# Side-chain edits in a nanobody against a Streptomyces RelE/ParE family toxin

The target was a type II toxin-antitoxin system RelE/ParE family toxin from Streptomyces.

Target sequence: MTLTPHFTPAARHHLGSLPRPSAMRVLAALTAVAEDPSAPHPDTVNIGTTPGLFRLRVEGQRLACLVRGGELLVLAARAADRR

Starting nanobody sequence: QVQLQESGGGLVQPGSSLRLSCAASGFTLSLYSMHWVRQAPGKGPEWVSIILPEFGVTNYATSVKGRFSISRDNPSKTLYLQMNSLRPEDSAVYYCARNDILSDPDPNNLDDYDYRGQGTQVTVSS

Co-folded model of the target and the binder:
């Protein structure tokens, strides 16, 4: 099952501020999750009580993502704080 | 600077409806996950509902699913909780709380949220 990624304006803006090679690696990691969201992804951690909500760490970035209704929603992105 | 202020609580009979409001200031409401958390006397806090940033995806505790509805109105900077078919076990102080979606709070720990209001009392009794 392959999900279609969508970004909030804030997440899109943050990713656009990254160096192009870093942005491409973030997008590749998102694509890998979207292609098989049920597979284990070691860089993801589920968040809170909301099914399908998870955090992805890649390229020094931390992203909050939600799998919903055939979509992968990228809700937020920020530089990682080492946690 | 960031402030949350709940209102709309009261004393009602079982089966009644109430709508709680949470006035938000000092931030853009749609950019954060917003929550309702309640605390009955002598009990720990109980997470009730979340509305996620921007897309407005919602979720609820099993105990309220189908009866409660969270919403927000971004122009008025107000979060709402519509409570229908109220039961005596819904009696509690209700808090609205803000969190950064990238944080991972314990939803049942009011002190893990970035900010919360002072609460509004809902009492459901015959």
């Amino acid at each position: 099952m392959t999900l279609t990624p969508h970004f909030t304006p804030a997440a899109r803006h943050h990713l656009g501020s990254l160096p192009r090679p870093s942005a491409m690696r973030v997008l590749a990691a998102l694509t890998a999750v979207a292609e098989d969201p049920s597979a284990p992804h070691p860089d993801t951690v589920n968040i809170g009580t909301t099914p399908g909500l998870f955090r992805l760490r890649v390229e020094g970035q931390r992203l909050a993502c939600l799998v919903r209704g055939g979509e992968l929603l990228v809700l937020a992105a920020r530089a990682a704080d080492r946690r | 600077q960031v402030q949350l202020q709940e209102s709309g609580g009261g004393l009602v009979q079982p089966g009644s409806s109430l709508r709680l409001s949470c006035a938000a200031s000092g931030f853009t409401l749609s950019l954060y996950s917003m929550h309702w958390v309640r605390q009955a006397p002598g009990k720990g806090p109980e997470w009730v509902s979340i509305i996620l940033p921007e897309f407005g995806v919602t979720n609820y505790a099993t105990s309220v699913k189908g009866r409660f509805s969270i919403s927000r109105d971004n122009p008025s900077k107000t979060l709402y909780l519509q409570m229908n078919s109220l039961r005596p076990e819904d009696s509690a102080v209700y808090y609205c709380a803000r969190n950064d979606i990238l944080s991972d709070p314990d939803p049942n720990n009011l002190d893990d949220y970035d900010y919360r209001g002072q609460g509004t009392q809902v009492t459901v009794s015959s």

All structures and outcomes described here were predicted rather than measured, and real binding may differ.

## Leu31Ile

Replacing Leu31 in the nanobody's CDR1 with isoleucine improved predicted binding, and this variant became the running best. The starting design could not be placed reliably on the toxin, whereas the variant could. Ile31 itself made no consistent contact with the target, so contacts did not explain the gain. An indirect effect of the β-branched side chain on loop shape was one possibility.

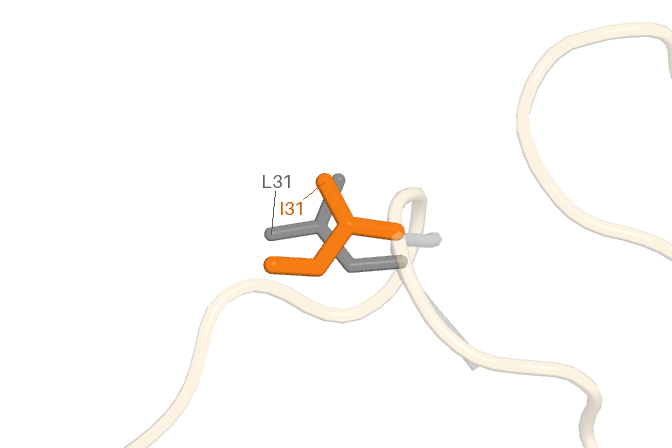
Close-up of Leu31Ile, with the old side chain gray and the new one orange; target residues, blue in other close-ups, are too distant to be drawn. Only one of the repeated predictions is pictured each time, with dashes for its possible hydrogen bonds; only those that persist from model to model count as bonds in the text.

## Pro107Val

The CDR3 edit Pro107Val left predicted binding essentially unchanged and was not kept. Proline had made no persistent target contact, and valine only grazed the toxin's Thr49. Elsewhere, binder Phe55 lost its packing against target Phe7. These small differences either mattered little or offset each other.

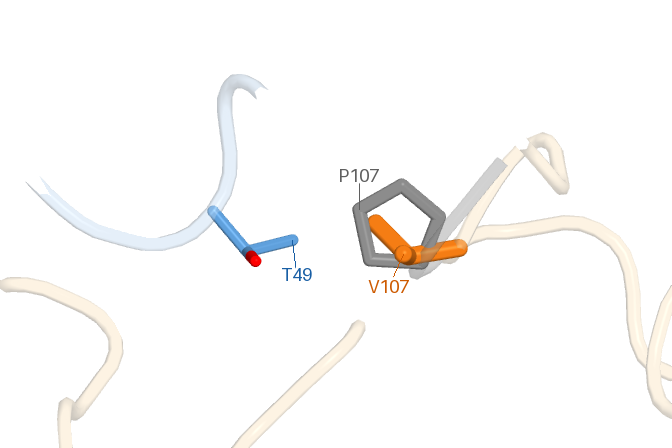
Pro107Val beside target Thr49.

## Phe55Tyr and Asp111Gly

Together, Phe55Tyr in CDR2 and Asp111Gly in CDR3 had a roughly neutral predicted effect, and neither was carried forward. Phe55 had rested against target His6, Phe7, Thr8, Leu73 and Leu75; tyrosine kept the contacts with Thr8 and both leucines. Binder position 111 had no regular partner before or after. Another aromatic ring therefore appeared tolerable at position 55, although the edit was not tested alone.

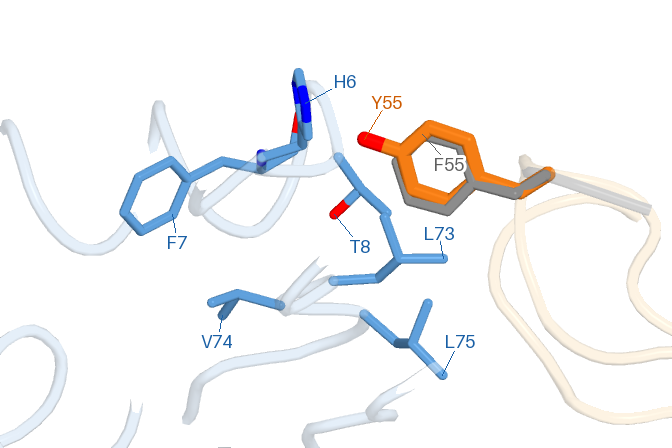
Phe55Tyr among target His6, Phe7, Thr8, Leu73, Val74 and Leu75.

## Glu54Thr

Glu54Thr, in CDR2, was expected to reduce affinity relative to the running best. Glutamate had lain against the toxin's Thr8 and Pro9, and with threonine no dependable binding arrangement emerged. The methylene groups of glutamate can provide packing as well as reach, which a short, branched side chain may have been unable to match.

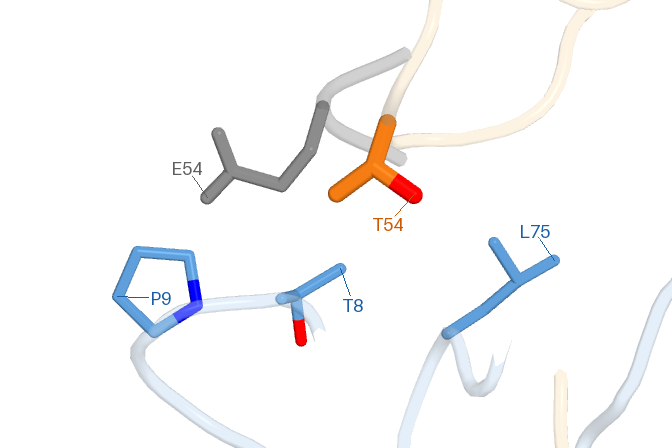
Glu54Thr with target Thr8, Pro9 and Leu75.

## Leu102Glu and Ser103Asp

The variant carrying Leu102Glu and Ser103Asp in CDR3 was expected to be a much weaker binder. Leu102 had nestled among target Arg62, Leu63, Ala64, Ala76 and Arg78, with its backbone hydrogen-bonded to Arg62, while Ser103 only brushed target Arg55. After the edits, the nanobody's placement became uncertain. Burying a carboxylate where leucine had packed was a plausible cause, but this variant alone could not separate the two changes.

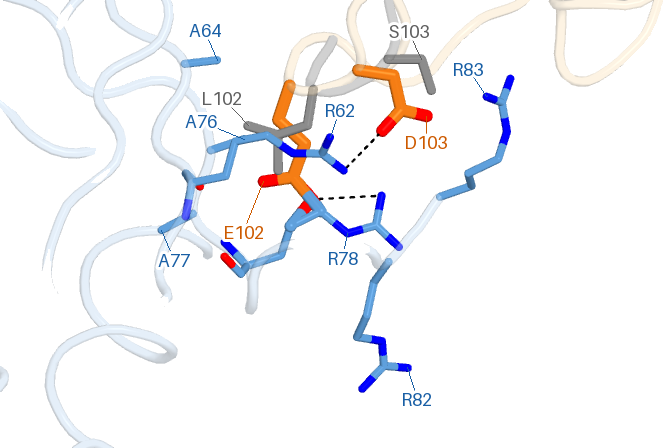
Leu102Glu and Ser103Asp with nearby target residues, including Arg62, Ala64, Ala76 and Arg78.

## Asp100Ser

Predicted binding was reduced by Asp100Ser in CDR3. The aspartate had formed a salt bridge with the toxin's Arg78, and the serine variant yielded no well-defined complex. Serine can form hydrogen bonds but carries no charge, so loss of the ion pair was the likely explanation.

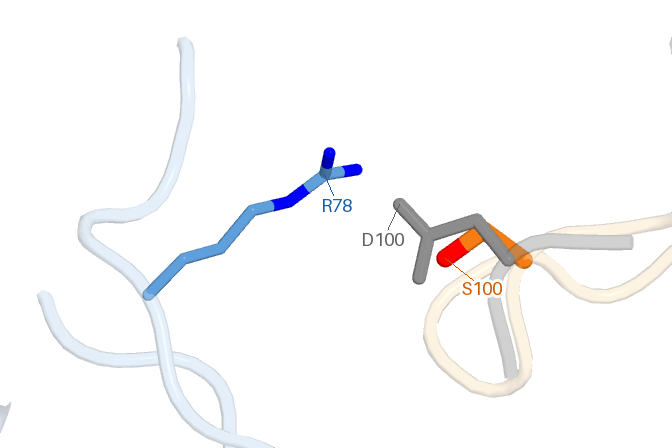
Asp100Ser beside target Arg78.

## Leu52Trp and Glu54Met

Combining Leu52Trp and Glu54Met in CDR2 had a strongly negative predicted effect. Binder Leu52 had made hydrophobic contact with target Leu53 and Leu75, and Glu54 with target Thr8 and Pro9. The variant had no reliable orientation on the toxin. Tryptophan may have been too bulky for the space beside the leucines, and methionine removed a charge from the loop, but neither edit could be blamed individually.

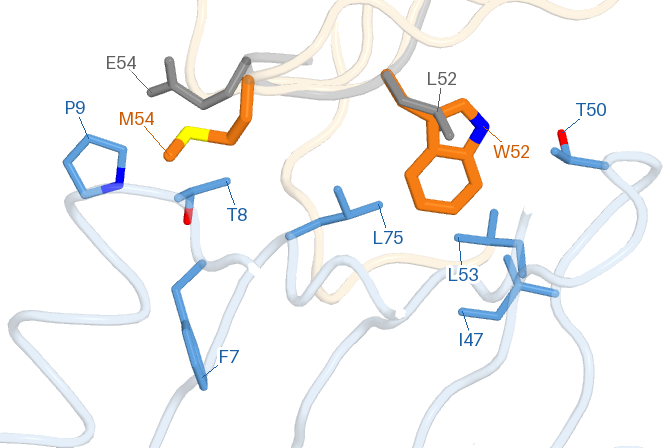
Leu52Trp and Glu54Met laid onto the earlier design's pose, with target residues including Thr8, Pro9, Leu53 and Leu75.

## Asn59Leu

With Asn59Leu in CDR2, the nanobody was expected to be a weaker binder. Asparagine had hydrogen-bonded to the backbone of Thr49 in a target loop, and the complex was no longer confidently predicted without it. Leucine is similar in size but has no polar side-chain group, suggesting that this site depended on hydrogen bonding more than on filling space.

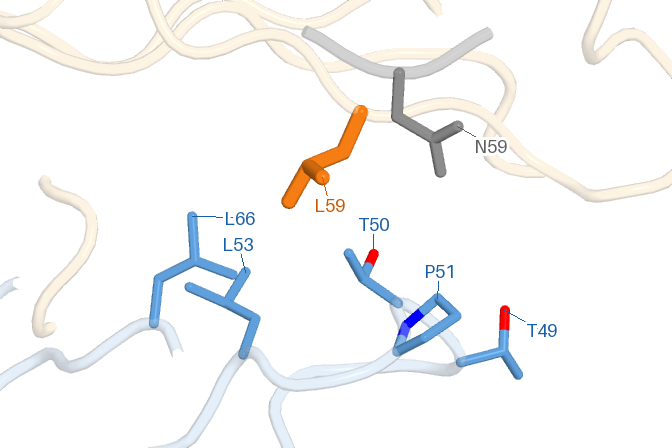
Asn59Leu near target Thr49, Thr50, Pro51, Leu53 and Leu66.

## Leu102Asp

The single CDR3 edit Leu102Asp reduced predicted binding. Where leucine had fitted against target Leu63, Ala64 and Ala76 and the flanking Arg62 and Arg78, aspartate gave no convincing binding mode. As with the earlier glutamate, the neighbouring arginines did not appear to compensate for placing an acid against nonpolar surface.

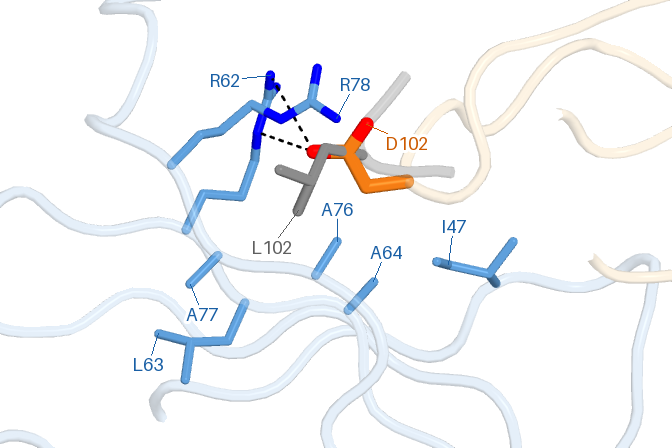
Leu102Asp with target residues including Arg62, Leu63, Ala64, Ala76 and Arg78.

## Ser103Asp

On its own, Ser103Asp left predicted binding about the same, and the running best retained serine. A glancing contact with target Arg55 gave way to a salt bridge with target Arg62, whose benefit may have been cancelled by the cost of desolvating the charges. This result pointed to Leu102Glu as the main liability in the earlier pair of CDR3 edits.

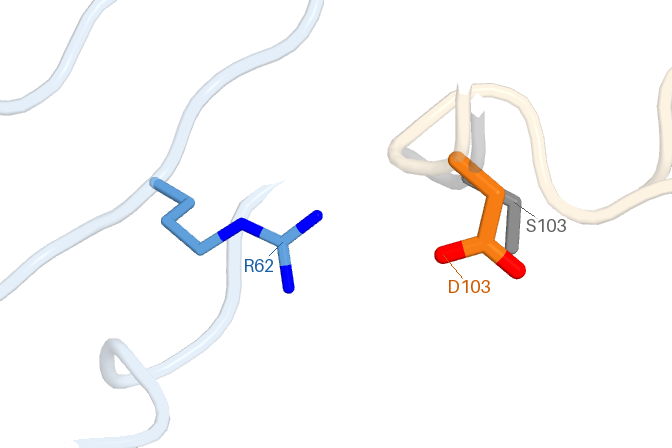
Ser103Asp beside target Arg62.

## Asp100Trp

The predicted effect of Asp100Trp was negative. The edit removed the carboxylate that paired with target Arg78, and the nanobody could no longer be positioned with confidence. Although an indole ring can stack against arginine, neither tryptophan nor the small, polar serine had substituted for aspartate, which argued for a negative charge at this position.

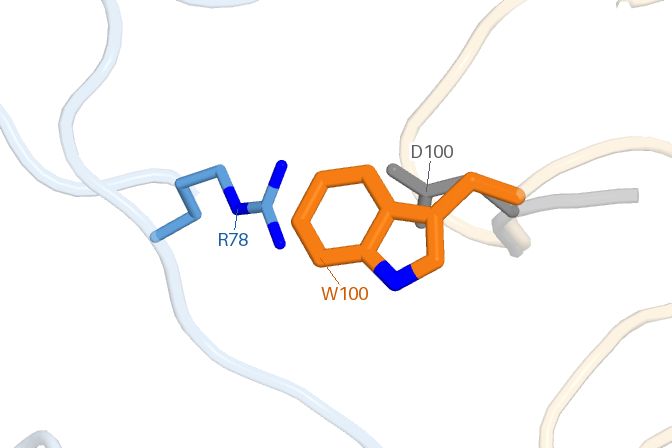
Asp100Trp beside target Arg78.

## Ile101Pro

Ile101Pro, in CDR3, was expected to enhance affinity and joined Leu31Ile in the running best. Isoleucine had contacted target Ala64 and Leu75, whereas proline sat against Ala76. Further along the loop, binder Asp104 gained packing against target Ile47 and a hydrogen bond to the backbone of Gly48. Because proline restricts the main chain, it may have favored a loop shape that presented Asp104 to the toxin.

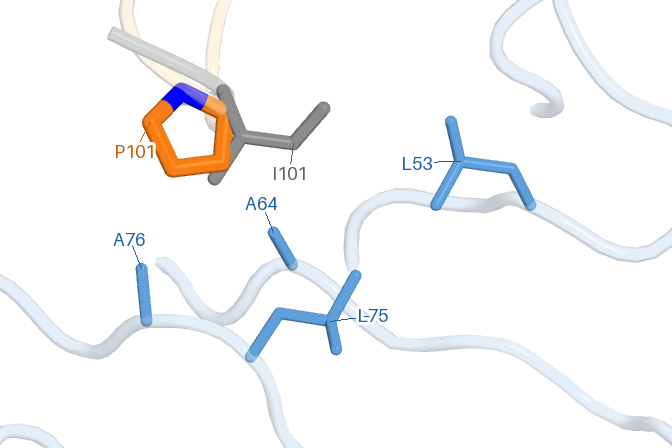
Ile101Pro with target Leu53, Ala64, Leu75 and Ala76.

## Pro105Tyr

Introducing Pro105Tyr into CDR3 reduced predicted binding against the new running best. Proline had no lasting target contact, and tyrosine reached the toxin's Ile47. However, binder Asp104 lost both its own contact with Ile47 and its hydrogen bond to target Gly48, forming a salt bridge with target Arg55 instead. Pro105 may thus have served to hold its neighbour in place, a role that the new contacts apparently did not replace.

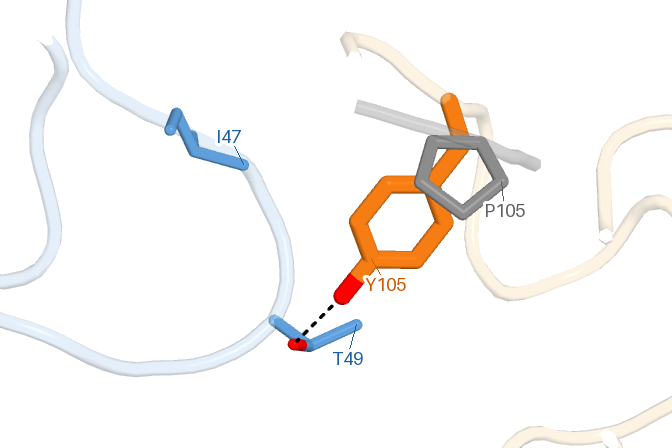
Pro105Tyr near target Ile47 and Thr49.

## Phe55Arg

The CDR2 edit Phe55Arg was expected to reduce affinity sharply. In the running best, the phenyl ring lay against target His6, Thr8, Leu73 and Leu75; with arginine, no trustworthy complex was obtained. A flexible, charged side chain was probably a poor match for this leucine-lined surface.

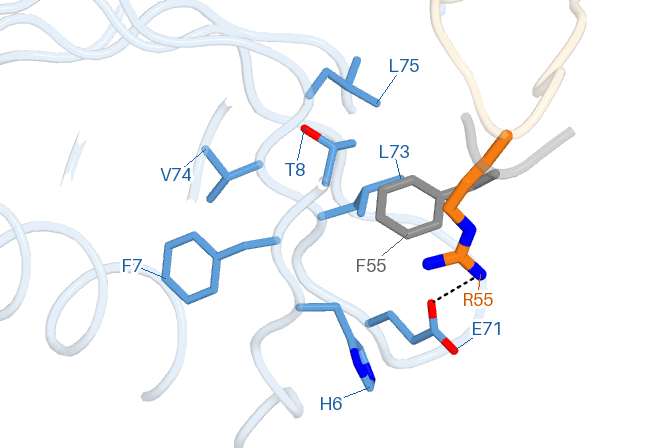
Phe55Arg with target residues including His6, Thr8, Glu71, Leu73 and Leu75.

## Asp104Val

Asp104Val in CDR3 had a positive predicted effect and entered the running best. Valine gave up the aspartate's contacts with target Ile47 and Gly48 and settled against target Val45, while binder Ile50 gained a contact with target Thr49. In this background, the added nonpolar packing seemed to outweigh the lost hydrogen bond.

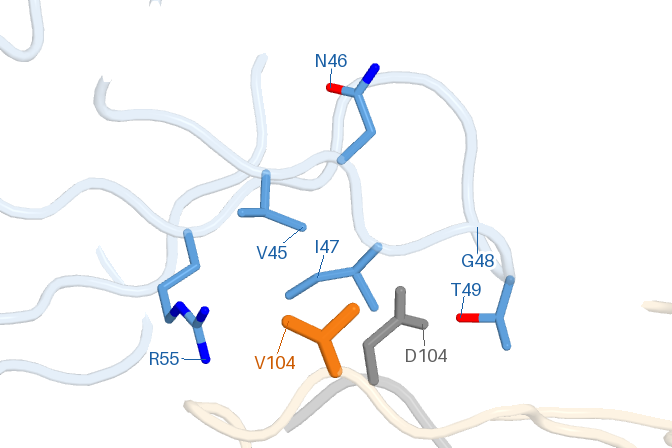
Asp104Val alongside target Val45 to Thr49 and Arg55.

## Phe55Leu

Predicted binding was greatly reduced by Phe55Leu. Phenylalanine had spanned target His6, Phe7, Thr8, Leu73 and Leu75, but leucine reached only Leu73, and the adjacent binder Glu54 lost its contact with target Pro9. Taken with the tyrosine and arginine variants, this suggested that hydrophobicity alone was insufficient and that a broad aromatic ring was needed to bridge the two target segments.

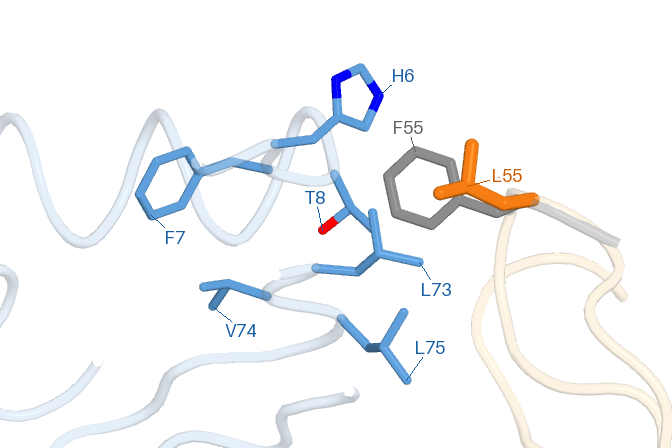
Phe55Leu among target His6, Phe7, Thr8, Leu73, Val74 and Leu75.

## Leu52Ala

The Leu52Ala variant was expected to be a far weaker binder than the running best. This CDR2 leucine had leaned on target Leu53 and Leu75, and trimming it to a methyl group left the binding mode unresolved. Alanine probably left a hydrophobic gap. The earlier tryptophan variant was also consistent with a preference for medium size, although it had carried a second edit.

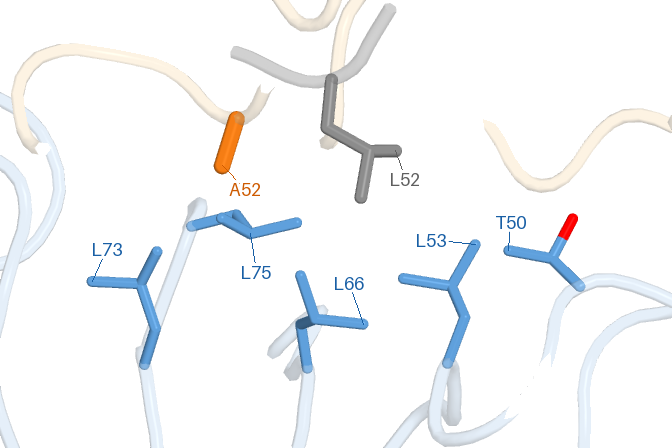
Leu52Ala with target Thr50, Leu53, Leu66, Leu73 and Leu75.

## Leu102Val and Val104Asp

Pairing Leu102Val with Val104Asp, which restored the original CDR3 aspartate, improved predicted binding, and both edits were kept. Like leucine in the running best, Val102 contacted target Arg62, Leu63, Ala64, Ala76 and Arg78 and hydrogen-bonded through its backbone to target Arg55. Position 104 left target Val45 and recovered its Ile47 packing and Gly48 backbone hydrogen bond, while binder Ile50 lost contact with target Thr49.

This variant differed only at position 102 from the Ile101Pro design, which had already been surpassed, so valine was favored over leucine when Asp104 was present. Its unchanged partners did not explain why, although β-branching may have steadied the loop. Whether Val104Asp also helped remained unknown.

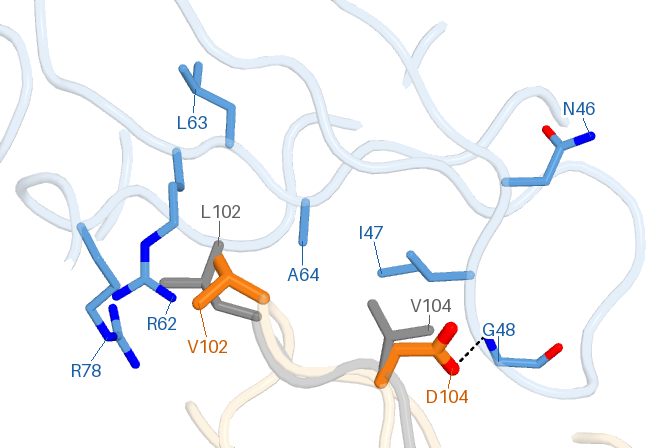
Leu102Val and Val104Asp with target Asn46, Ile47, Gly48, Arg62, Leu63, Ala64 and Arg78.

## The design carrying Leu31Ile, Ile101Pro and Leu102Val

The overall best design differed from the start by Leu31Ile, Ile101Pro and Leu102Val. It was expected to be a much stronger binder, although its interface was predicted with only moderate confidence.

Final nanobody sequence: QVQLQESGGGLVQPGSSLRLSCAASGFTLSIYSMHWVRQAPGKGPEWVSIILPEFGVTNYATSVKGRFSISRDNPSKTLYLQMNSLRPEDSAVYYCARNDPVSDPDPNNLDDYDYRGQGTQVTVSS

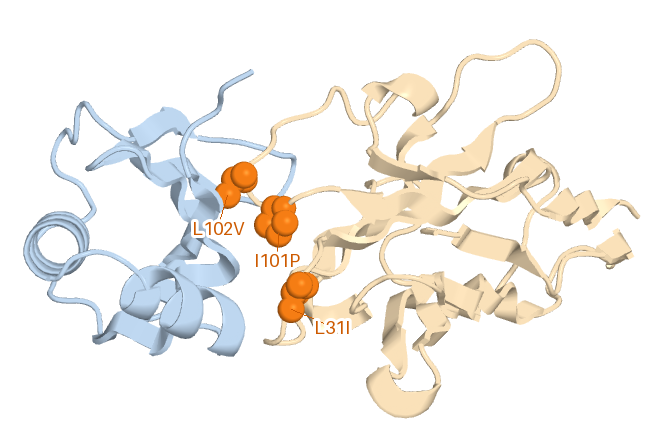
The whole final complex, with the target pale blue, the binder pale orange and the side chains that differ from the start as orange spheres.

The predictions favored an interface carried by CDR2 and CDR3. In CDR2, they called for a medium-sized aliphatic residue at position 52 against target Leu53 and Leu75, and an aromatic ring at 55 across target Thr8, Leu73 and Leu75. Glutamate was preferred at 54, beside target Thr8 and Pro9, as was a hydrogen-bonding asparagine at 59 for the backbone of target Thr49. Binder Trp47, Pro53 and Val57 added packing but were never varied.

In CDR3, the predictions favored aspartate at 100 opposite target Arg78, prolines at 101 and 105, and a compact hydrophobic residue at 102 against target Ala64 and Ala76. Position 104 could engage the toxin through either aspartate or valine, and isoleucine was preferred at CDR1 position 31 despite lacking a direct partner. The changes to avoid, as modelled, were an acid at 102, loss of the charge at 100 or the hydrogen bond at 59, a much smaller side chain at 52, and a non-aromatic residue at 55.